The target is the regulatory protein RecX from Bacteroidales.

Target sequence: MDAKKALNIVAGQCSKKEYCSFDVLKKLQRWELEEKDIAAVMEFLVKNHFLDDARFAEAYARDKHRFNRWGKLKIMQMLRQKRVPERLIEQALSALPDEENDTTCLALLKQKNRGLKEEDPYKRKAKLFRFALSRGFDYETISRCIDQLQD

Starting binder sequence: QKPKILAYLLVFSDDGKYPTLFEIDENGKLTIAKNYAYTEEDGLTELDEEQIEAAFAEEDAAQ

Folding the sequences together gives this model.
Amino acid sequence: MDAKKALNIVAGQCSKKEYCSFDVLKKLQRWELEEKDIAAVMEFLVKNHFLDDARFAEAYARDKHRFNRWGKLKIMQMLRQKRVPERLIEQALSALPDEENDTTCLALLKQKNRGLKEEDPYKRKAKLFRFALSRGFDYETISRCIDQLQD
Amino acid sequence: QKPKILAYLLVFSDDGKYPTLFEIDENGKLTIAKNYAYTEEDGLTELDEEQIEAAFAEEDAAQ
Repeated sequence: MDAKKALNIVAGQCSKKEYCSFDVLKKLQRWELEEKDIAAVMEFLVKNHFLDDARFAEAYARDKHRFNRWGKLKIMQMLRQKRVPERLIEQALSALPDEENDTTCLALLKQKNRGLKEEDPYKRKAKLFRFALSRGFDYETISRCIDQLQD
Repeated sequence: QKPKILAYLLVFSDDGKYPTLFEIDENGKLTIAKNYAYTEEDGLTELDEEQIEAAFAEEDAAQ
């Protein structure tokens, strides 16, 4: 794989969806480009706005929250694994509407509650709590949403 | 300048397959530190990013 071909492929991909710099870097390394060519490709992609980690983080957070029903803790974990700088993660998470946080958690818990086989009310609550916590919602959000289920 | 970690919390889901490790820092903030696959034979095995995505996709499909 030569650097010109790699650049054309990646730039085309970036035009269709957002990518983080870390994932693109890993791809170029897997194609076994020389380090100076990787640096040149990365510099071009960033300079020309094909890559933008702030833009990626906001799109990622929005999509995972809306379509995968992930809470902020889970989104933060995954963005850290993608090596997005902390300030950009905070920016992306603060851009999520607060009203959607509770609505998303409630929808997640309603679906889980319908499939739960536990009859003991305390054990049901514990299972629902652990489930939503693992999806990255905070204690106060989960508590409010569980209370609404029992109405 | 990362806060010191005061405690860890390991949370098992209902099926016990994919525990989540939380950290609680000196300011009381909770973060997800790691995800595991758990079996009685192997115990905890740490998951990487792709394995985490696959585990949660599996759970979503099972609902």

All structures here are predicted, and the effect of each sequence change is inferred from those models rather than measured.

If the binder's valine 11 were changed to glutamine, asparagine 35 to arginine and phenylalanine 56 to histidine, binding would probably be severely compromised. In the starting design, our first baseline, Val11 rests against the target's Arg130, Asn35 hydrogen-bonds to its Lys74 and Gln77, and Phe56 lies against its Lys74 and Arg135. The mutant has no reliable docked structure, plausibly because it makes two greasy side chains polar and sets a positive charge beside a lysine.

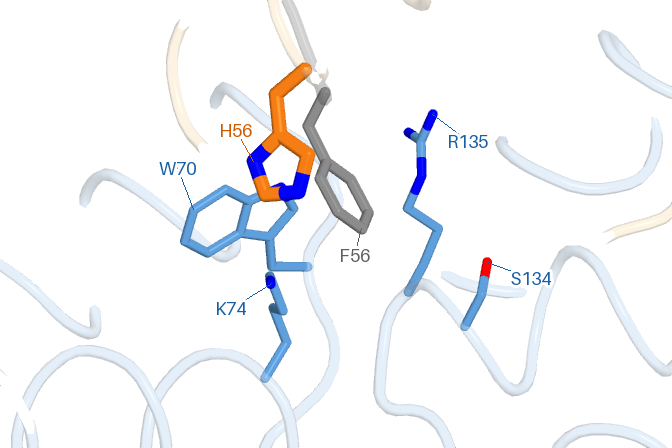
Phenylalanine 56 to histidine, overlaid on the baseline pose near target Trp70, Lys74 and Arg135, with the old side chain gray, the new one orange and target residues blue. Here and below, any dashes link polar atoms that lie close in one sampled model; the discussion ignores those that don't recur across predictions.

In silico, changing aspartate 14 to glutamine, isoleucine 32 to aspartate, asparagine 35 to histidine and glutamate 49 to aspartate lowers affinity sharply. No convincing complex forms. Binder Ile32 ordinarily sits against the target's Leu73, Lys74 and Gln77, where a charged group may be costly to bury. A shorter acid at 49 might also fall short of its salt-bridge partner, target Lys82.

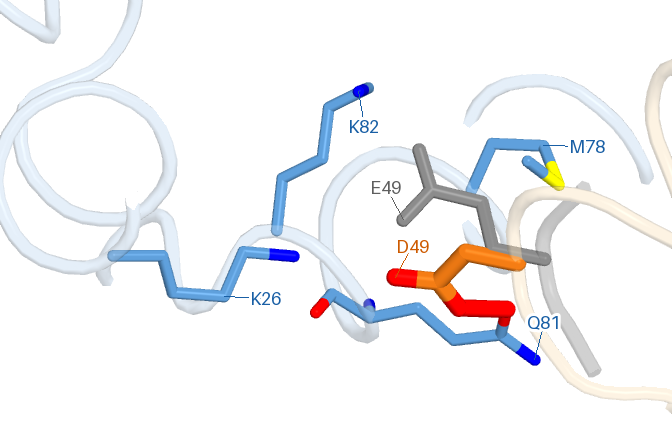
Glutamate 49 to aspartate, with target Met78, Gln81 and Lys82.

Carrying phenylalanine 22 to tyrosine, asparagine 35 to serine and glutamate 53 to aspartate, the binder is probably far weaker than the baseline. Its position on the target becomes uncertain. These conservative-looking mutations add a hydroxyl to a ring that touches target Leu133 and shorten two polar side chains. Reach may matter, since binder Glu53 hydrogen-bonds to target Tyr60 and pairs with target Lys64.

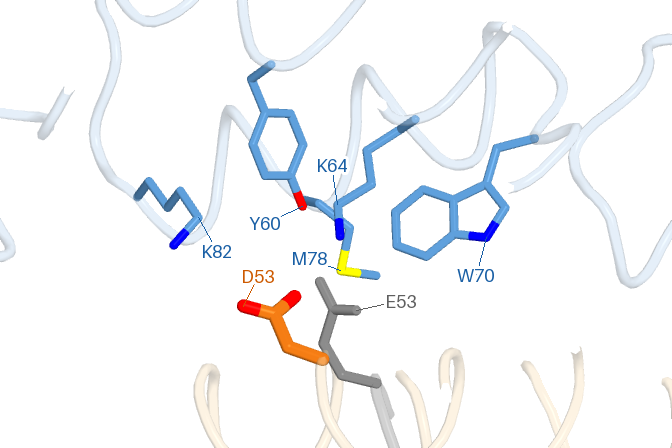
Glutamate 53 to aspartate, with target Tyr60, Lys64 and Trp70.

Predicted binding after leucine 30 to tryptophan, isoleucine 32 to histidine and asparagine 35 to arginine is much worse than the baseline's. All three share a strand, and the mutant finds no dependable placement. Tryptophan may crowd target Leu133, which the leucine touched, while histidine is a poor substitute for the aliphatic contact with target Leu73.

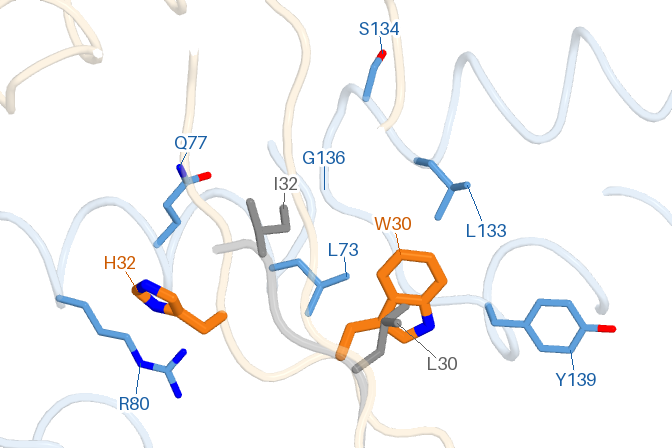
Isoleucine 32 to histidine and leucine 30 to tryptophan, with target Leu73, Gln77 and Leu133.

My read on tyrosine 8 to lysine, phenylalanine 22 to leucine, isoleucine 32 to leucine and asparagine 35 to aspartate: probably a large gain in affinity. Binder Asp35 keeps the hydrogen bond to target Gln77 and turns the one to Lys74 into a salt bridge, adding charge with little change in shape. Leu32 retains isoleucine's partners, and the binder's Ala33 backbone gains a hydrogen bond to target Gln81. Leu22 only grazes target Leu133, and position 8 has no consistent contact before or after. The salt bridge is an attractive explanation, though it is not tested alone. All four mutations enter the new baseline.

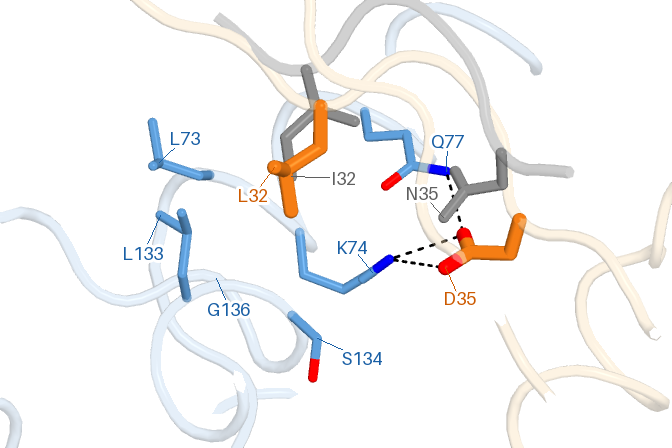
Isoleucine 32 to leucine and asparagine 35 to aspartate, with target Leu73, Lys74 and Gln77.

If leucine 32 is changed to phenylalanine, alanine 33 to isoleucine, glutamate 49 to arginine and aspartate 60 to threonine, the binder is expected to bind far worse. In this baseline, Glu49 pairs with the target's Lys64 and Lys82, and Asp60 with its Arg69 and Arg135. Reversing one charge and erasing the other could explain why the mutant lacks a clear binding mode, as could added bulk on the strand.

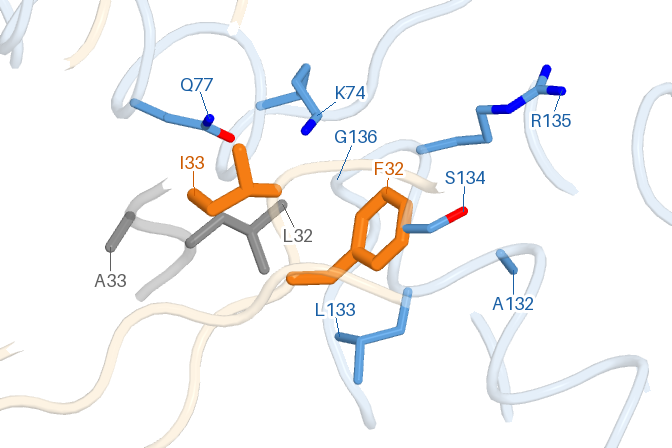
Leucine 32 to phenylalanine and alanine 33 to isoleucine, overlaid near target Lys74, Gln77 and Leu133.

If phenylalanine 12 became tryptophan, threonine 31 aspartate, aspartate 60 tyrosine and glutamine 63 asparagine, binding would probably suffer badly. This mutant still docks, gaining salt bridges from Asp31 to target Arg80 and from Glu59 to target Lys112. However, the tyrosine at 60 merely leans on target Gln111, giving up both arginine partners. Trp12 loses a faint contact with target Arg130, Asn63 only brushes the surface, and the backbone bond to target Gln81 disappears. New salt bridges do not necessarily repay lost contacts.

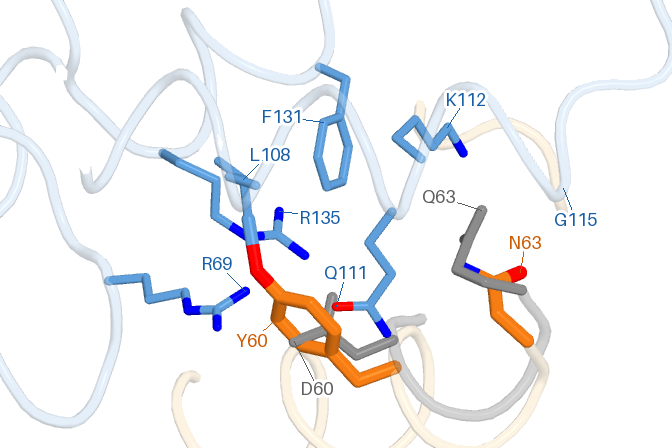
Aspartate 60 to tyrosine and glutamine 63 to asparagine, with target Arg69, Gln111, Lys112 and Arg135.

With aspartate 35 to asparagine, glutamate 59 to asparagine and aspartate 60 to valine, computed affinity falls steeply. The model cannot settle on a complex. Each mutation removes an acid paired with a target base: Lys74 for binder position 35, Arg135 for 59, and both Arg69 and Arg135 for 60.

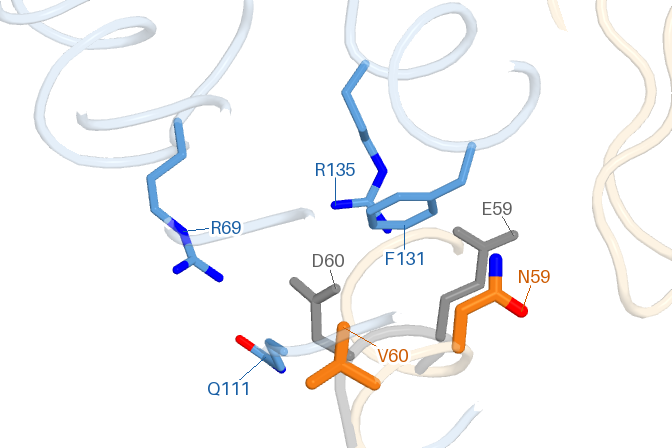
Aspartate 60 to valine and glutamate 59 to asparagine, overlaid near target Arg69 and Arg135.

Carrying aspartate 35, glutamate 59 and aspartate 60 each to tyrosine, plus glutamine 63 to lysine, the binder is probably much weaker. Docking is again unresolved. Aromatic rings cannot replace the three acids' ionic bonds, and the new lysine may be repelled by target Lys112, which the glutamine touched.

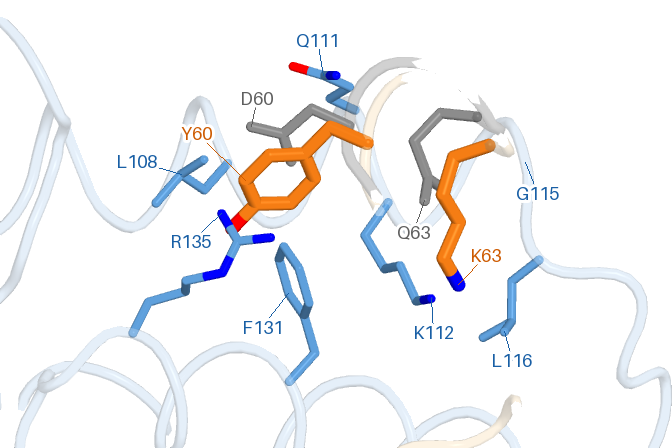
Aspartate 60 to tyrosine and glutamine 63 to lysine, overlaid near target Gln111, Lys112 and Arg135.

Modelled binding after leucine 32 to isoleucine, alanine 33 to aspartate and phenylalanine 56 to glutamate is far below the baseline's, with no trustworthy pose. Isoleucine already fitted in the starting design, so suspicion falls on the new acids. Binder Phe56 lies against the target's Trp70, Lys74 and Arg135, a spot that may need a broad nonpolar surface despite its positive charges.

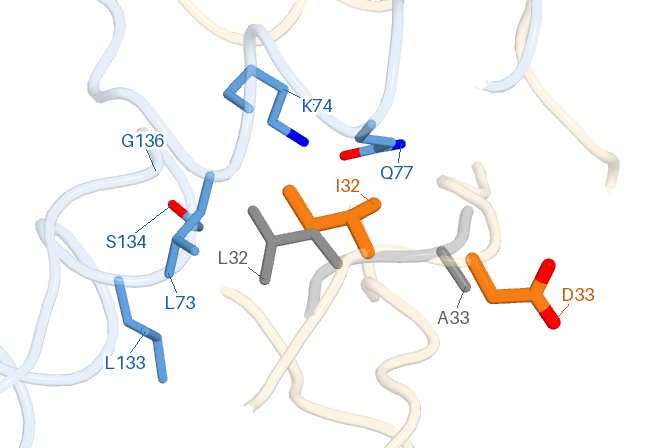
Leucine 32 to isoleucine and alanine 33 to aspartate, overlaid near target Leu73, Lys74 and Gln77.

For leucine 22 to phenylalanine, leucine 32 to isoleucine and alanine 33 to serine, my read is probably no real difference in affinity. Binder Phe22 regains fuller contact with target Leu133, Ile32 keeps the same partners, and Ser33 only skims target Gln77 and Gln81. The baseline stays. Because two of the earlier four mutations are reversed here without evident cost, that gain more likely comes from Asp35 or Lys8, and only Asp35 steadily touches the target.

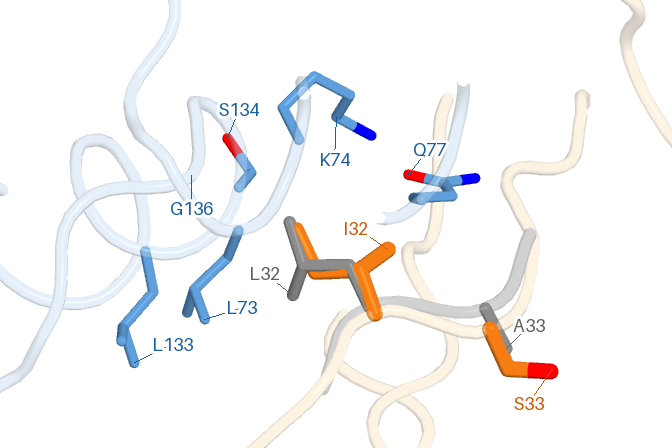
Leucine 32 to isoleucine and alanine 33 to serine, with target Leu73, Lys74 and Gln77.

If aspartate 14 is changed to glutamine, leucine 32 to serine, glutamate 59 to tryptophan and aspartate 60 to leucine, the binder should, by prediction, bind much worse. No firm arrangement emerges. Serine probably leaves a gap beside target Leu73, while the binder loses the acid next to target Lys127 and both acids facing target Arg135.

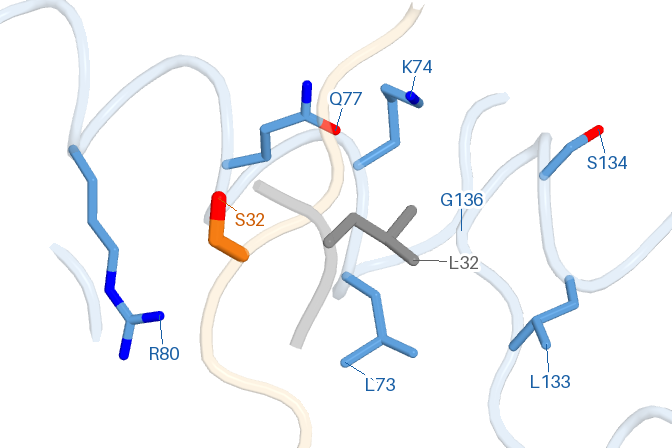
Leucine 32 to serine, overlaid near target Leu73, Lys74 and Gln77.

If leucine 32 became glutamine, glutamate 53 tyrosine and phenylalanine 56 glycine, binding would probably be greatly impaired. The mutant cannot be placed with confidence. Two hydrophobic contacts are stripped away, along with the charge that pairs with target Lys64. Glycine may also loosen the binder's helix.

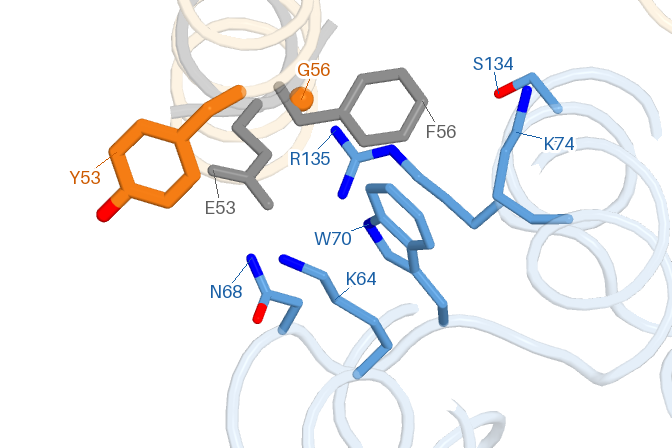
Phenylalanine 56 to glycine and glutamate 53 to tyrosine, overlaid near target Lys64, Trp70 and Arg135.

In silico, threonine 20 to tyrosine, aspartate 35 to leucine, glutamate 49 to leucine and isoleucine 52 to tyrosine cause a large drop in affinity. The complex is poorly defined. Leucines cannot form the salt bridges to the target's Lys74, Lys64 and Lys82. The tyrosines may be too bulky where threonine grazed target Ser134 and isoleucine met target Met78.

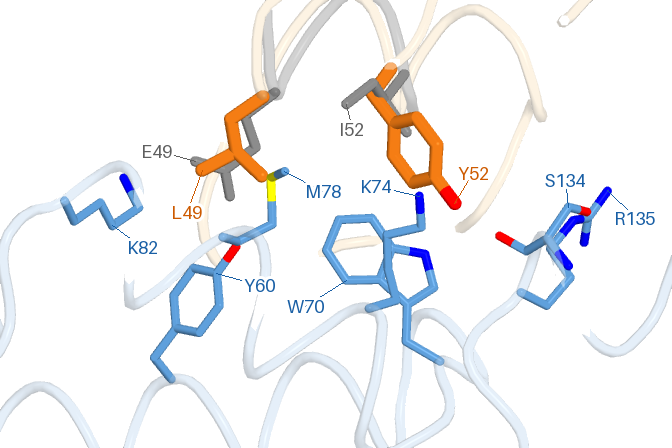
Glutamate 49 to leucine and isoleucine 52 to tyrosine, overlaid near target Tyr60, Met78 and Lys82.

Carrying glutamate 49 to tyrosine, glutamate 53 to isoleucine, glutamate 59 to aspartate and aspartate 60 to glycine, the binder is probably far weaker. Three of the helix's four salt-bridging acids vanish and the fourth shortens. The absence of a credible pose fits the idea that this row of charges holds the helix against the target's lysines and arginines.

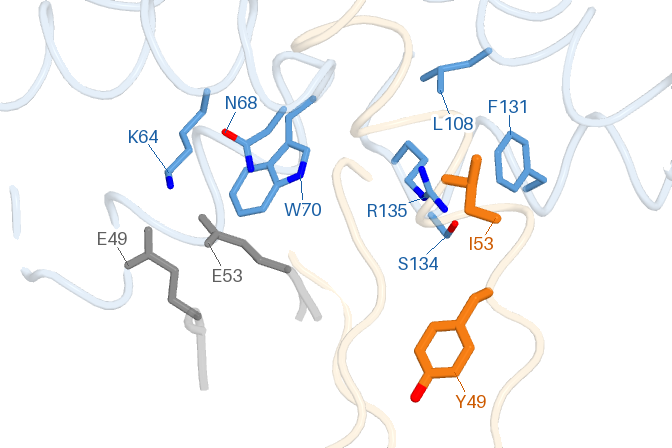
Glutamate 49 to tyrosine and glutamate 53 to isoleucine, overlaid near target Lys64, Asn68 and Trp70.

Predicted binding after lysine 29 to glutamine, leucine 30 to asparagine, glutamate 53 to lysine and phenylalanine 56 to arginine is much poorer, and the docking is indeterminate. Removing binder Lys29 should ease repulsion from target Arg80. Any benefit is presumably swamped by new positive charges facing the target's Lys64, Lys74 and Arg135, and by the loss of a leucine against its Leu133.

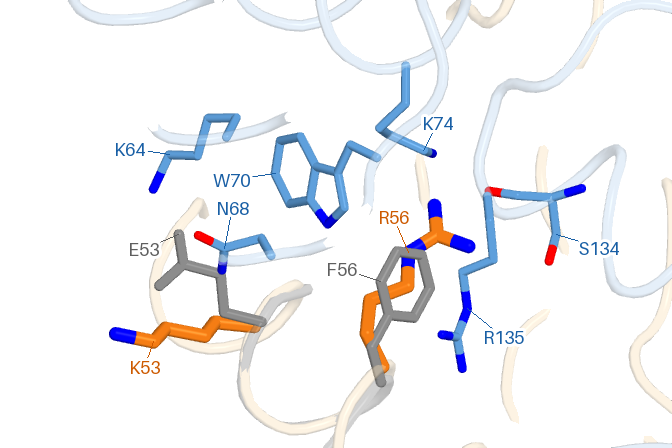
Phenylalanine 56 to arginine and glutamate 53 to lysine, overlaid near target Lys64, Lys74 and Arg135.

My read on lysine 2 to leucine, threonine 31 to serine and isoleucine 52 to valine: probably a gain in affinity. Binder Val52 still meets target Met78, Ser31 brushes target Arg80 as threonine did, and position 2 has no lasting contact in either form. These contacts do not explain the improvement or single out a mutation. All three are carried into the baseline.

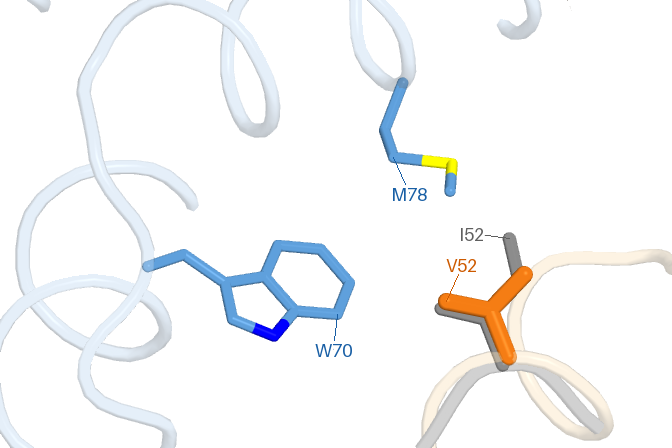
Isoleucine 52 to valine, with target Trp70 and Met78.

If aspartate 14 is changed to glutamate, glutamate 53 to leucine and glutamate 59 to alanine, the binder is predicted to bind far worse, with no well-defined complex. In the current baseline, Asp14 forms salt bridges with the target's Lys112 and Arg130, which a longer acid might disturb. The other mutations remove charges paired with target Lys64 and Arg135.

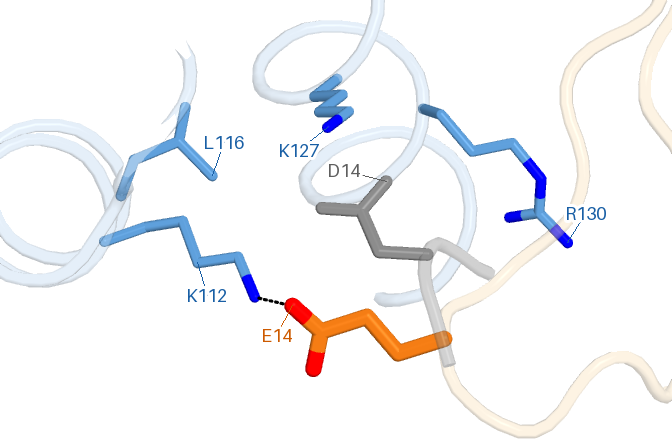
Aspartate 14 to glutamate, with target Lys112, Lys127 and Arg130.

The best design is therefore the baseline carrying Leu2, Lys8, Leu22, Ser31, Leu32, Asp35 and Val52. Its interface is modelled with confidence, and it is predicted to bind far better than the starting design.

Final binder sequence: QLPKILAKLLVFSDDGKYPTLLEIDENGKLSLAKDYAYTEEDGLTELDEEQVEAAFAEEDAAQ

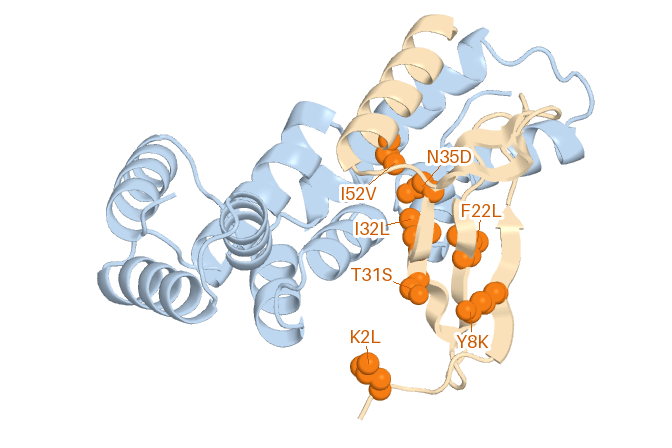
The whole final complex, with the target pale blue, the binder pale orange and side chains that differ from the start as orange spheres.

Against this strongly basic surface, the predictions favor well-placed acids interspersed with hydrophobic contacts. On the binder's helix, Glu49 serves the target's Lys64, Lys82 and Tyr60, Glu53 its Lys64, Glu59 its Arg135, and Asp60 its Arg69 and Arg135. Elsewhere, binder Asp35 pairs with target Lys74, and binder Asp14 with target Lys112 and Arg130. The favored nonpolar side chains are leucine or isoleucine at 32 against target Leu73, a modest aliphatic residue at 52 against target Met78, phenylalanine at 56 against target Trp70, Lys74 and Arg135, and valine at 11 against target Arg130.

The predictions disfavor neutralizing or reversing these acids, making 32 or 56 polar, and crowding the interface with larger rings. Even exchanging aspartate and glutamate deserves caution. Since every mutant combines several mutations, these preferences describe a pattern rather than the separate worth of each residue.